The binder, an antibody Fv, covered a patch of Peptidase M15 made up of an acid-rich helix near the N-terminus, the loop that follows it, and a second helix bearing basic side chains.

Target sequence: MNPKLLTMLDELREVYGHPIKITSSYRSPDHPIEAAKSSPGEHAHGAAVDIVSDSGGKTFRLVKAAIQVGFQRIGISRKKGFIHLGIGYPGAPDKTIWTY

Starting Fv: VH: EVQLQESGPSLVKPSQTLSLTCSVTGDSVTRYLQSWIRKFPGNKLEYMGYIDTEGDTYYHPSLKSRISITRDTSKNQYYLQLNSVTTEDTATYYCASRRSPVWGAGTTVTVSS VL: DIVLTQSPATLSVTPGDSVSLSCRASQSVNDYLHWYQQKSHESPRLLIKYASRSVSGIPSRFSGSGSGTDFTLSINSVETEDFGMYFCQQDDSDPWTFGGGTKLEIK

Folding the sequences together gives this model.
């Protein structure tokens, strides 16, 4: 896991204040999901974490805290109940939010 | 550089309300979850409750009927009110912030006639 | 409430000894287990966060291990300044709770 991501996760835990449940952080390029891609994603670069976010209120607080901490890439899945928080890597768009 | 300091009375009579203030310097009181903790004689620590960044509160179930935690963003302070105190509420009271975290120095409150 | 059981209640050691302090949770707290030191007339001082994460300004002789329900604080080569009370604390579930403490004293 990227050392910058670890530091930012510590800050996120402090700013958010409530427990954070991480569902995905690092995926090897050899991991079945990443190996099926034409190139490794943000998780394969050790530059992202997925966090359980199973209500609108929790998502609001997590996104607010994530922006405050400086996460550059935020993916939201209301259906699957998680958010993706990324610090970016060369070639990835930054300061972006998307939905799945 | 965040600092917390408790203030309030050191002596409160039974059945009265204990009111304490936590003054926060070095950052906004709304930036982190803020809590109140007390240490009883005999070294037992108890989280009393907290107010989060959105202003939502949580209180320990044993205290819920008589505790209130509030804040004033313009003064950069947050507060503890504990109603109907008894001698069992004699303790050292700490305020604490989730940043780092940081604890105040504590204030000893004695409940006695 | 999640009960945190610390053992031993008192641990007497000679400076230079290495020791381990135990904290056991009544149900899983994942890695939301933190270790504090409290000396007389001082506020609690965070030593280890999230079971095993180091804290800036804390001597490297302090380390933590464990996850779920069983946690250990290790002190490698105890120094005279290390005596005092040690508490584990969980913030995984409300209400957040502390263990009963271990007193570390110089033999």
């Amino acid at each position: 896991m990227n050392p910058k991501l670890l530091t930012m996760l510590d800050e996120l835990r402090e700013v958010y204040g409530h427990p954070i449940k991480i569902t995905s952080s690092y995926r090897s390029p050899d991991h079945p999901i990443e190996a099926a891609k034409s190139s490794p994603g943000e998780h394969a670069h050790g530059a992202a974490v997925d966090i359980v976010s199973d209500s609108g209120g929790k998502t609001f607080r997590l996104v607010k805290a994530a922006i405050q901490v400086g996460f550059q890439r935020i993916g939201i899945s209301r259906k699957k109940g998680f958010i993706h928080l990324g610090i970016g890597y060369p070639g990835a768009p930054d300061k972006t939010i998307w939905t799945y | 550089e965040v600092q917390l300091q408790e203030s309030g009375p050191s002596l409160v009579k039974p059945s009265q309300t204990l009111s304490l203030t936590c003054s926060v310097t070095g950052d906004s009181v709304t930036r982190y979850l803020q809590s109140w903790i007390r240490k009883f004689p005999g070294n037992k620590l108890e989280y009393m409750g907290y107010i989060d960044t959105e202003g939502d509160t949580y209180y320990h179930p044993s205290l819920k009927s008589r505790i209130s935690i509030t804040r004033d963003t313009s003064k950069n302070q947050y507060y503890l009110q504990l109603n109907s105190v008894t001698t069992e509420d004699t303790a050292t009271y700490y305020c604490a912030s989730r940043r780092s975290p940081v604890w105040g120095a504590g204030t000893t409150v004695t409940v006695s006639s | 409430d999640i009960v945190l059981t610390q053992s031993p209640a008192t641990l007497s050691v000679t400076p230079g000894d290495s020791v381990s302090l135990s904290c056991r949770a009544s149900q899983s707290v994942n890695d939301y287990l933190h270790w504090y030191q409290q000396k007389s007339h001082e506020s609690p001082r965070l030593l280890i966060k999230y079971a095993s994460r180091s804290v800036s300004g804390i001597p490297s002789r302090f380390s933590g291990s464990g996850s779920g329900t069983d946690f250990t604080l290790s002190i490698n080569s105890v120094e005279t300044e290390d005596f005092g009370m040690y508490f584990c604390q969980q913030d995984d579930s409300d209400p957040w709770t502390f263990g009963g403490g271990t007193k570390l004293e110089i033999k």

All structures and binding effects described here were computed, not measured. Binder residues carry H: or L: for the heavy or light chain and are numbered sequentially along each; residues without a prefix belong to the target. Each round was built on the reference, the best design up to that point.

## Round 1: H:Arg99 and L:Trp96

H:Arg99 to Thr in CDR-H3 was paired with L:Trp96 to Arg in CDR-L3. The old residues had only grazed Glu14 and Gly17, respectively. Set against the starting design, the variant showed superior predicted binding and became the reference.

H:Thr99 hydrogen-bonded to Glu14 through backbone and side chain and lay against Gly17. L:Arg96 bonded to the Gly17 backbone, despite the like charge of Arg13 nearby. H:Tyr32 and H:Arg98 also engaged Glu11. Replacing glancing contacts with hydrogen bonds probably helped, though neither change was isolated.

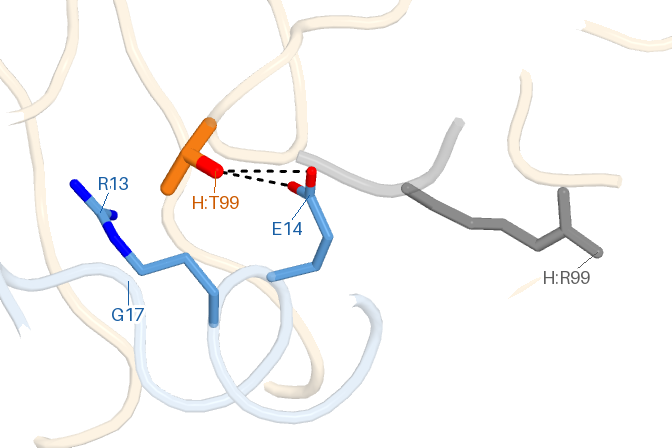
H:Arg99 to Thr near target Arg13, Glu14 and Gly17, with the old binder laid onto the new pose (old side chain gray, new orange, target blue). Each close-up shows one of several predicted models, with close polar atoms joined by dashes; some don't hold up in repeat predictions, and the text doesn't count them.

## Round 2: H:Glu54, H:Arg98 and L:Arg53

The changes were H:Glu54 to Asp, H:Arg98 to Asp and L:Arg53 to Lys. The original residues formed salt bridges with Lys64, with Glu11 and Glu14, and with Asp10, respectively. Per the model, the combination probably impaired recognition severely.

No reliable pose emerged. An aspartate facing the helix's glutamates may have been repelled, and the other, shorter side chains may have missed their partners.

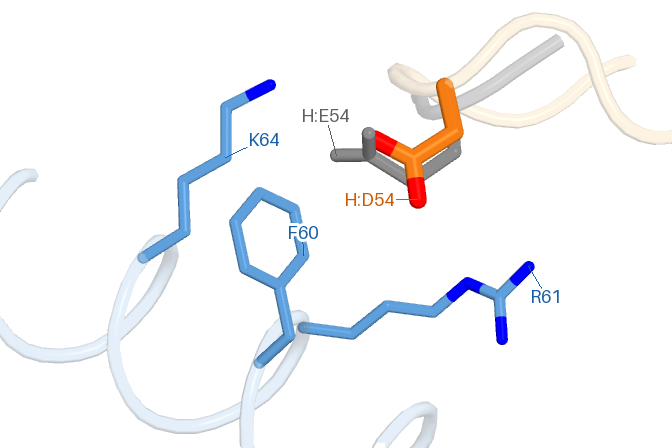
H:Glu54 to Asp, laid onto the earlier pose beside target Phe60, Arg61 and Lys64.

## Round 3: H:Arg31, H:Tyr32 and H:Arg98

H:Arg31 to Ser and H:Tyr32 to Gln in CDR-H1 accompanied H:Arg98 to Ser. All three original residues engaged Glu11, and the tyrosine also covered Glu14 and Val15. The variant's predicted affinity came out far behind the reference.

The model could not place it with confidence, plausibly because so much of the charge and aromatic surface facing the acidic helix disappeared at once.

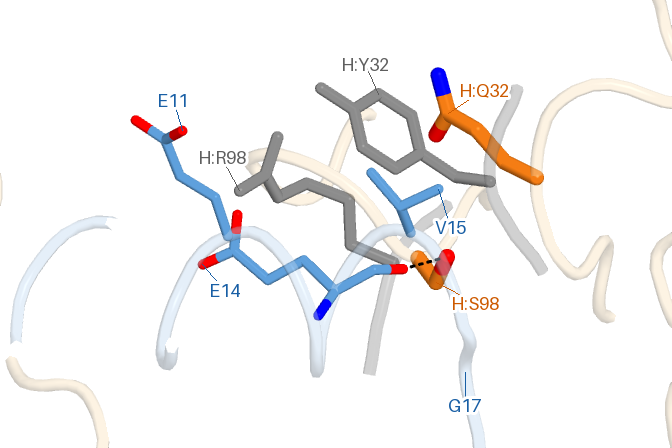
H:Arg98 to Ser and H:Tyr32 to Gln, with target Glu11, Glu14, Val15 and Gly17.

## Round 4: L:Asp91

L:Asp91 to Thr, in CDR-L3, replaced a residue that held Arg13 by a salt bridge and a backbone hydrogen bond. Its modelled binding proved far superior, and this variant became the reference.

The threonine merely brushed Pro19. Elsewhere, H:Thr99 bonded to the Gly17 backbone and L:Tyr50 settled against Glu14, while the bridges from H:Asp52 to Arg61 and H:Arg98 to Glu11 lapsed. These contacts do not readily explain the gain. Perhaps stripping water from the carboxylate had cost more than its salt bridge repaid.

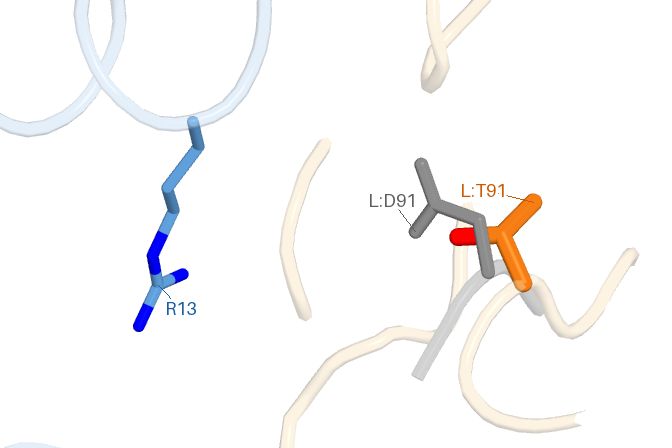
L:Asp91 to Thr beside target Arg13.

## Round 5: L:Tyr32

L:Tyr32 to Asp removed a CDR-L1 ring that rested on Arg13 and Pro19 and hydrogen-bonded to the Ile20 backbone. In the model, this probably weakened recognition, so the tyrosine stayed.

The aspartate hardly reached Pro19, and a restored bridge from H:Asp52 to Arg61 did not compensate. Aromatic rings stack well on proline and arginine, and a short carboxylate likely lacked both the surface and the reach.

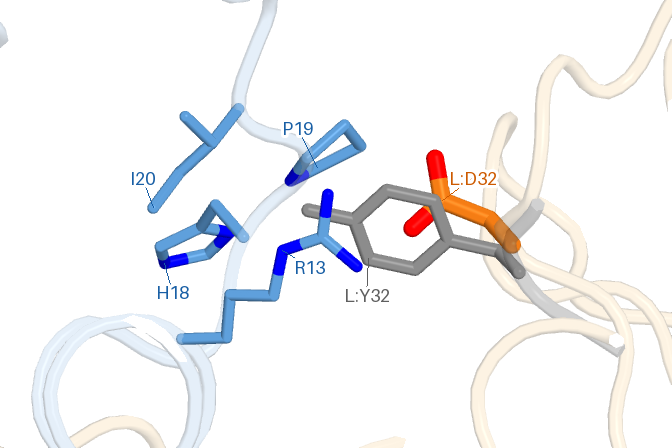
L:Tyr32 to Asp, with target Arg13, His18, Pro19 and Ile20.

## Round 6: L:Asp31, L:Tyr50 and L:Thr91

This round combined L:Asp31 to Ser, L:Tyr50 to Arg and L:Thr91 to Ile. The aspartate paired with Arg13, the tyrosine lay over Arg13 and Glu14 and bonded to the latter, and the threonine skimmed Pro19. Computed affinity fell well behind that of the reference.

L:Arg50 found Asp10 and L:Ile91 met Arg13, but L:Ser31 made no lasting contact and L:Tyr32 left Pro19. Losing the charge partner and aromatic cover of Arg13 probably outweighed the new contacts.

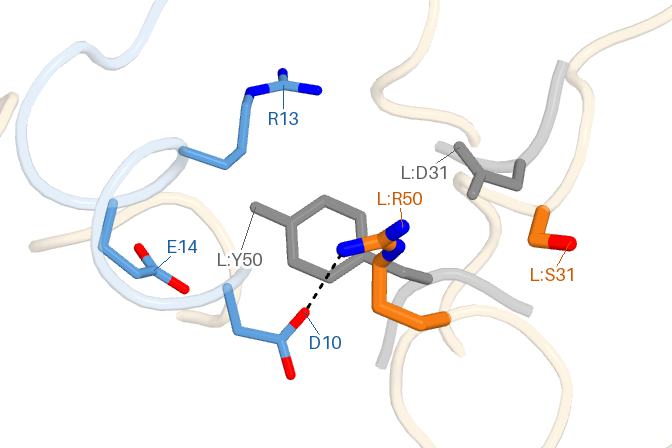
L:Tyr50 to Arg and L:Asp31 to Ser, with target Asp10, Arg13 and Glu14.

## Round 7: H:Tyr50, H:Glu54 and H:Pro101

H:Tyr50 to Phe and H:Glu54 to Tyr in CDR-H2 were joined by H:Pro101 to Ser. The tyrosine leaned on His18, the glutamate lay along Arg61 and paired with Lys64, and the proline had no stable contact. Predicted binding was superior to the reference, which this variant replaced.

H:Phe50 kept the His18 contact, and H:Ser101 stayed clear of the target. H:Tyr54 nestled against Tyr16, Arg61 and Lys64 and bonded to the Arg61 backbone, while H:Thr53 gained a bond to the Val15 backbone. The new ring was the likeliest contributor, since the long stems of arginine and lysine offer nonpolar surface, but it was not tested alone.

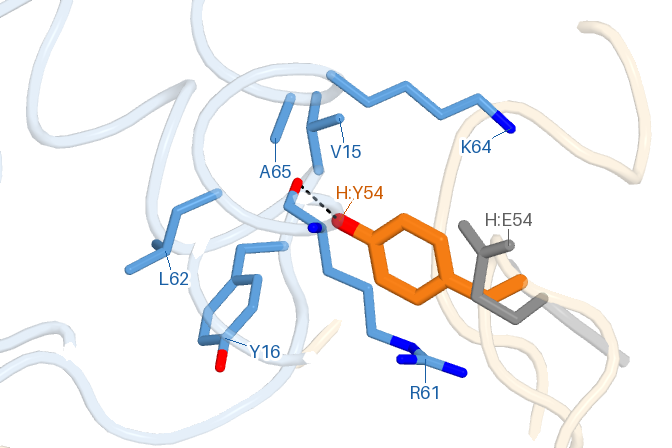
H:Glu54 to Tyr among target Val15, Tyr16, Arg61, Leu62, Lys64 and Ala65.

## Round 8: H:Tyr54, H:Thr99 and L:Asp94

H:Tyr54 to Glu and H:Thr99 to Arg, both reversions, came with L:Asp94 to Asn. The tyrosine sat against the second helix, the threonine's backbone bonded to Glu14, and the aspartate had no steady partner. Per the model, recognition probably suffered greatly.

H:Glu54 regained Lys64 but lost Tyr16, H:Arg99 only grazed Glu14, and L:Asn94 remained unengaged. Hydrogen bonds from H:Thr53 and H:Ser100 also vanished. Complementary charge seemed a poor substitute for close fit.

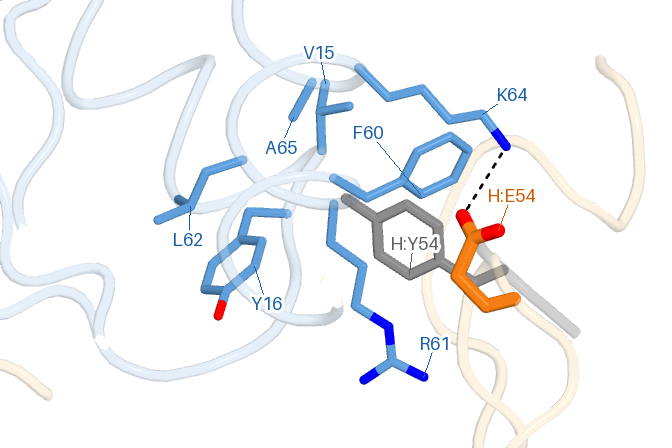
H:Tyr54 to Glu, with target Tyr16, Arg61, Lys64 and their neighbours.

## Round 9: L:Asp92

L:Asp92 to Met altered a CDR-L3 residue in marginal contact with Pro19. Predicted affinity came out about even, and the reference was kept.

Methionine did pack against Pro19, but the added contact apparently brought little, perhaps because it lay at the rim of the interface.

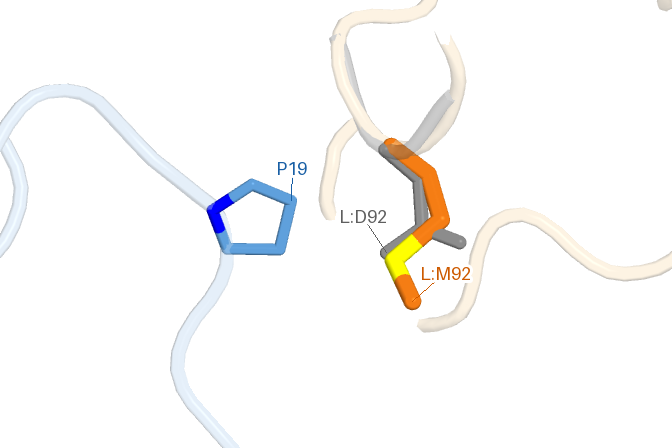
L:Asp92 to Met beside target Pro19.

## Round 10: H:Arg31, H:Tyr54 and H:Ser100

The changes were H:Arg31 to Leu, H:Tyr54 to Asp and H:Ser100 to Lys. The arginine paired with Glu11, the tyrosine touched Tyr16, Arg61 and Lys64, and the serine hydrogen-bonded to Glu14. Against the reference, modelled binding was greatly inferior.

H:Leu31 only brushed Val15 and Gln68. H:Asp54 bridged to Lys64 without reaching Tyr16, and H:Lys100 scarcely met Glu14 despite its opposite charge. Weakened holds on both helices probably added up.

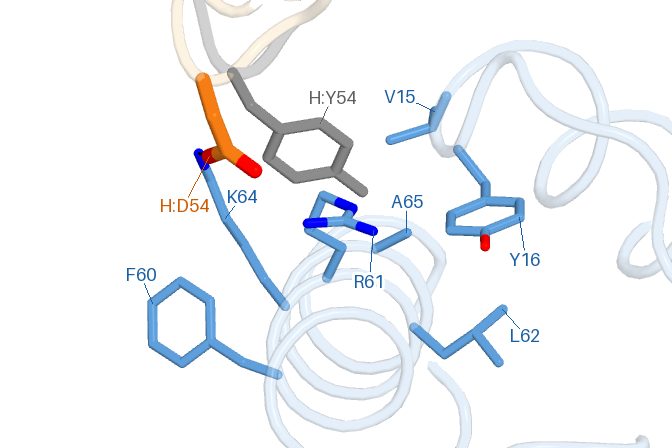
H:Tyr54 to Asp, with target Tyr16, Arg61, Lys64 and their neighbours.

## Round 11: H:Arg31 and H:Tyr54

H:Arg31 to Pro and H:Tyr54 to Arg replaced the partner of Glu11 and the ring on the second helix. The model indicated that recognition was probably badly impaired.

It gave no dependable pose. Proline cannot form a salt bridge and may have distorted CDR-H1, while the new arginine would have faced the like charges of Arg61 and Lys64.

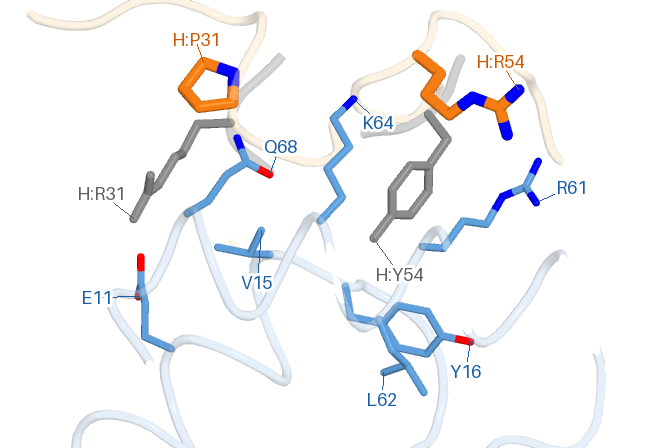
H:Tyr54 to Arg and H:Arg31 to Pro, laid onto the earlier pose near target Glu11, Tyr16, Arg61 and Lys64.

## Round 12: H:Arg31, H:Leu33 and L:Thr91

H:Arg31 to Glu, H:Leu33 to Arg and L:Thr91 to Met affected residues that bridged to Glu11, rested on Gly17 and skimmed Pro19, respectively. The variant's expected affinity trailed the reference by a wide margin.

Its placement remained uncertain. Repulsion from Glu11 and crowding by longer side chains at the target's loop were both plausible causes.

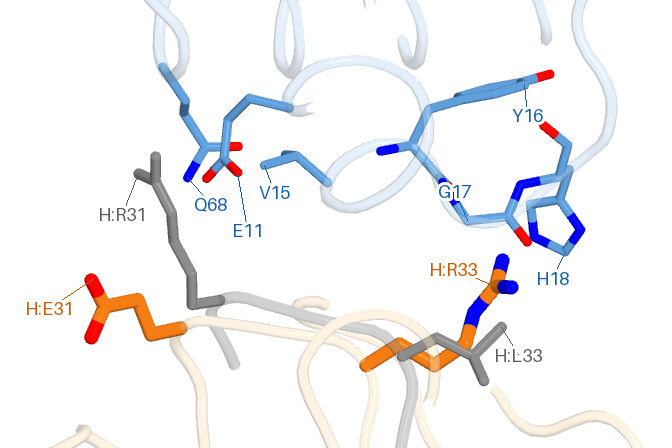
H:Leu33 to Arg and H:Arg31 to Glu, laid onto the earlier pose near target Glu11, Val15, Gly17 and His18.

## Round 13: H:Arg98

H:Arg98 to Gly removed a CDR-H3 side chain that lay against Glu14. Predicted binding was essentially indistinguishable from that of the reference, which was retained.

Glycine barely met Glu14, while H:Arg31 gained contact with Val15. The arginine no longer formed salt bridges in this reference, which may explain why it was dispensable here, whatever its role in rounds 2 and 3.

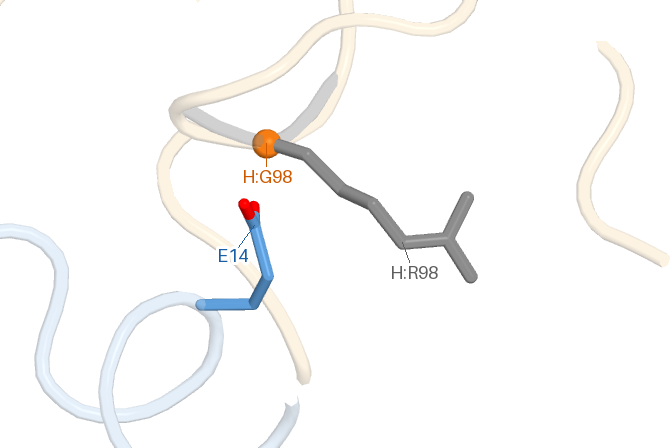
H:Arg98 to Gly beside target Glu14.

## Round 14: L:Arg53 and L:Arg96

L:Arg53 to Glu in CDR-L2 was combined with L:Arg96 to Gln. The first arginine paired with Asp10, and the second bonded to the Gly17 backbone. According to the model, the pair probably damaged recognition heavily.

No convincing pose was found. Glutamate would have confronted Asp10 with a like charge, and glutamine may have been too short to reach Gly17.

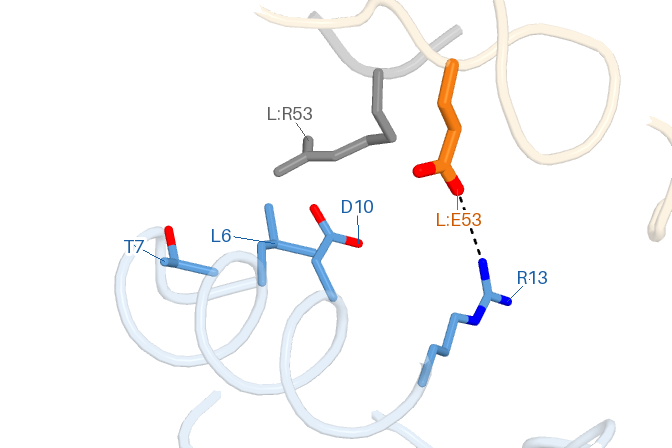
L:Arg53 to Glu, with target Leu6, Thr7, Asp10 and Arg13.

## Round 15: H:Tyr54 and H:Ser100

H:Tyr54 to Glu accompanied H:Ser100 to Pro. The tyrosine contacted Tyr16, Arg61 and Lys64, and the serine held Glu14 through backbone and side chain. Computed affinity came out behind the reference.

H:Glu54 again traded the Tyr16 contact for a bridge to Lys64. H:Pro100, with neither an amide hydrogen nor a hydroxyl to donate, lost hold of Glu14. Either loss could have contributed.

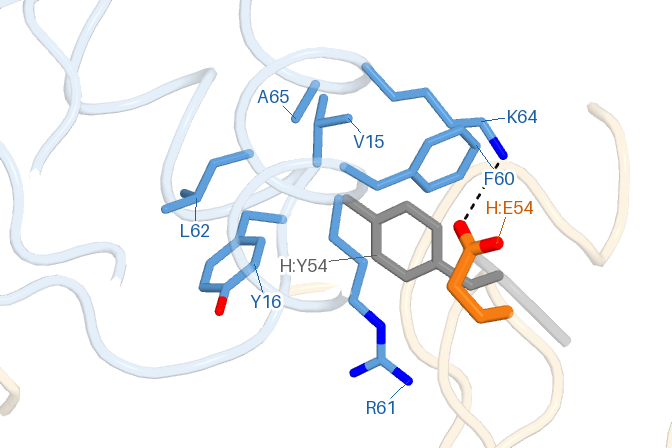
H:Tyr54 to Glu, with target Val15, Tyr16, Arg61, Lys64 and nearby residues.

## Round 16: H:Arg31 and L:Arg53

H:Arg31 to Met and L:Arg53 to Tyr replaced the salt-bridge partners of Glu11 and Asp10. Compared with the reference, the variant's predicted binding was far inferior.

H:Met31 lay against Gln68, L:Tyr53 hardly touched Asp10, and H:Ser100 let go of Glu14. Neutral bulk apparently could not replace positive charge along the acidic helix.

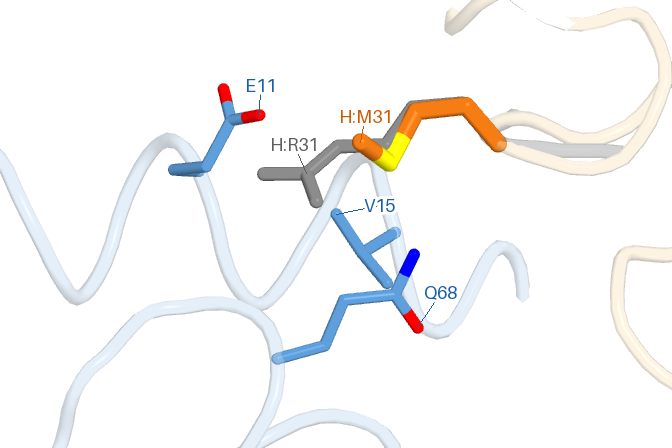
H:Arg31 to Met, with target Glu11, Val15 and Gln68.

## What the target wants from a binder

The best design was the reference from round 7, with a confidently modelled interface and predicted binding far better than at the start. It carried H:Tyr50 to Phe, H:Glu54 to Tyr, H:Arg99 to Thr, H:Pro101 to Ser, L:Asp91 to Thr and L:Trp96 to Arg.

Final Fv: VH: EVQLQESGPSLVKPSQTLSLTCSVTGDSVTRYLQSWIRKFPGNKLEYMGFIDTYGDTYYHPSLKSRISITRDTSKNQYYLQLNSVTTEDTATYYCASRTSSVWGAGTTVTVSS VL: DIVLTQSPATLSVTPGDSVSLSCRASQSVNDYLHWYQQKSHESPRLLIKYASRSVSGIPSRFSGSGSGTDFTLSINSVETEDFGMYFCQQTDSDPRTFGGGTKLEIK

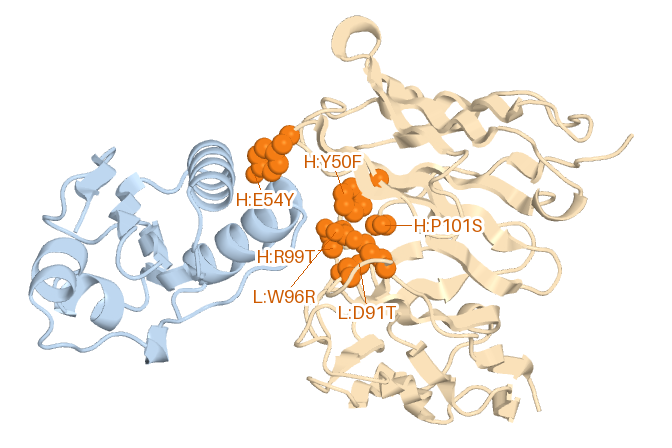
The final complex, with the target pale blue, the binder pale orange and the changed side chains as orange spheres.

On the acidic helix, the predictions favored arginines at H:31 and L:53 opposite Glu11 and Asp10, and small hydrogen-bonding residues at H:99 and H:100 beside Glu14. Arg13 was met by L:Asp31 and L:Tyr50, and the Gly17 backbone by L:Arg96. Aromatic rings suited H:32 over Val15, H:50 on His18, L:32 on Pro19, and H:54 between Tyr16 and the second helix. Most of these preferences rest on grouped changes; the firmest, from single changes, were threonine over aspartate at L:91 and tyrosine over aspartate at L:32. H:98 and L:92 each tolerated a very different side chain.

The predictions argued against placing like charges opposite either helix, removing the arginines that face Asp10 and Glu11, and giving up a well-seated ring or hydrogen bond for the sake of a salt bridge.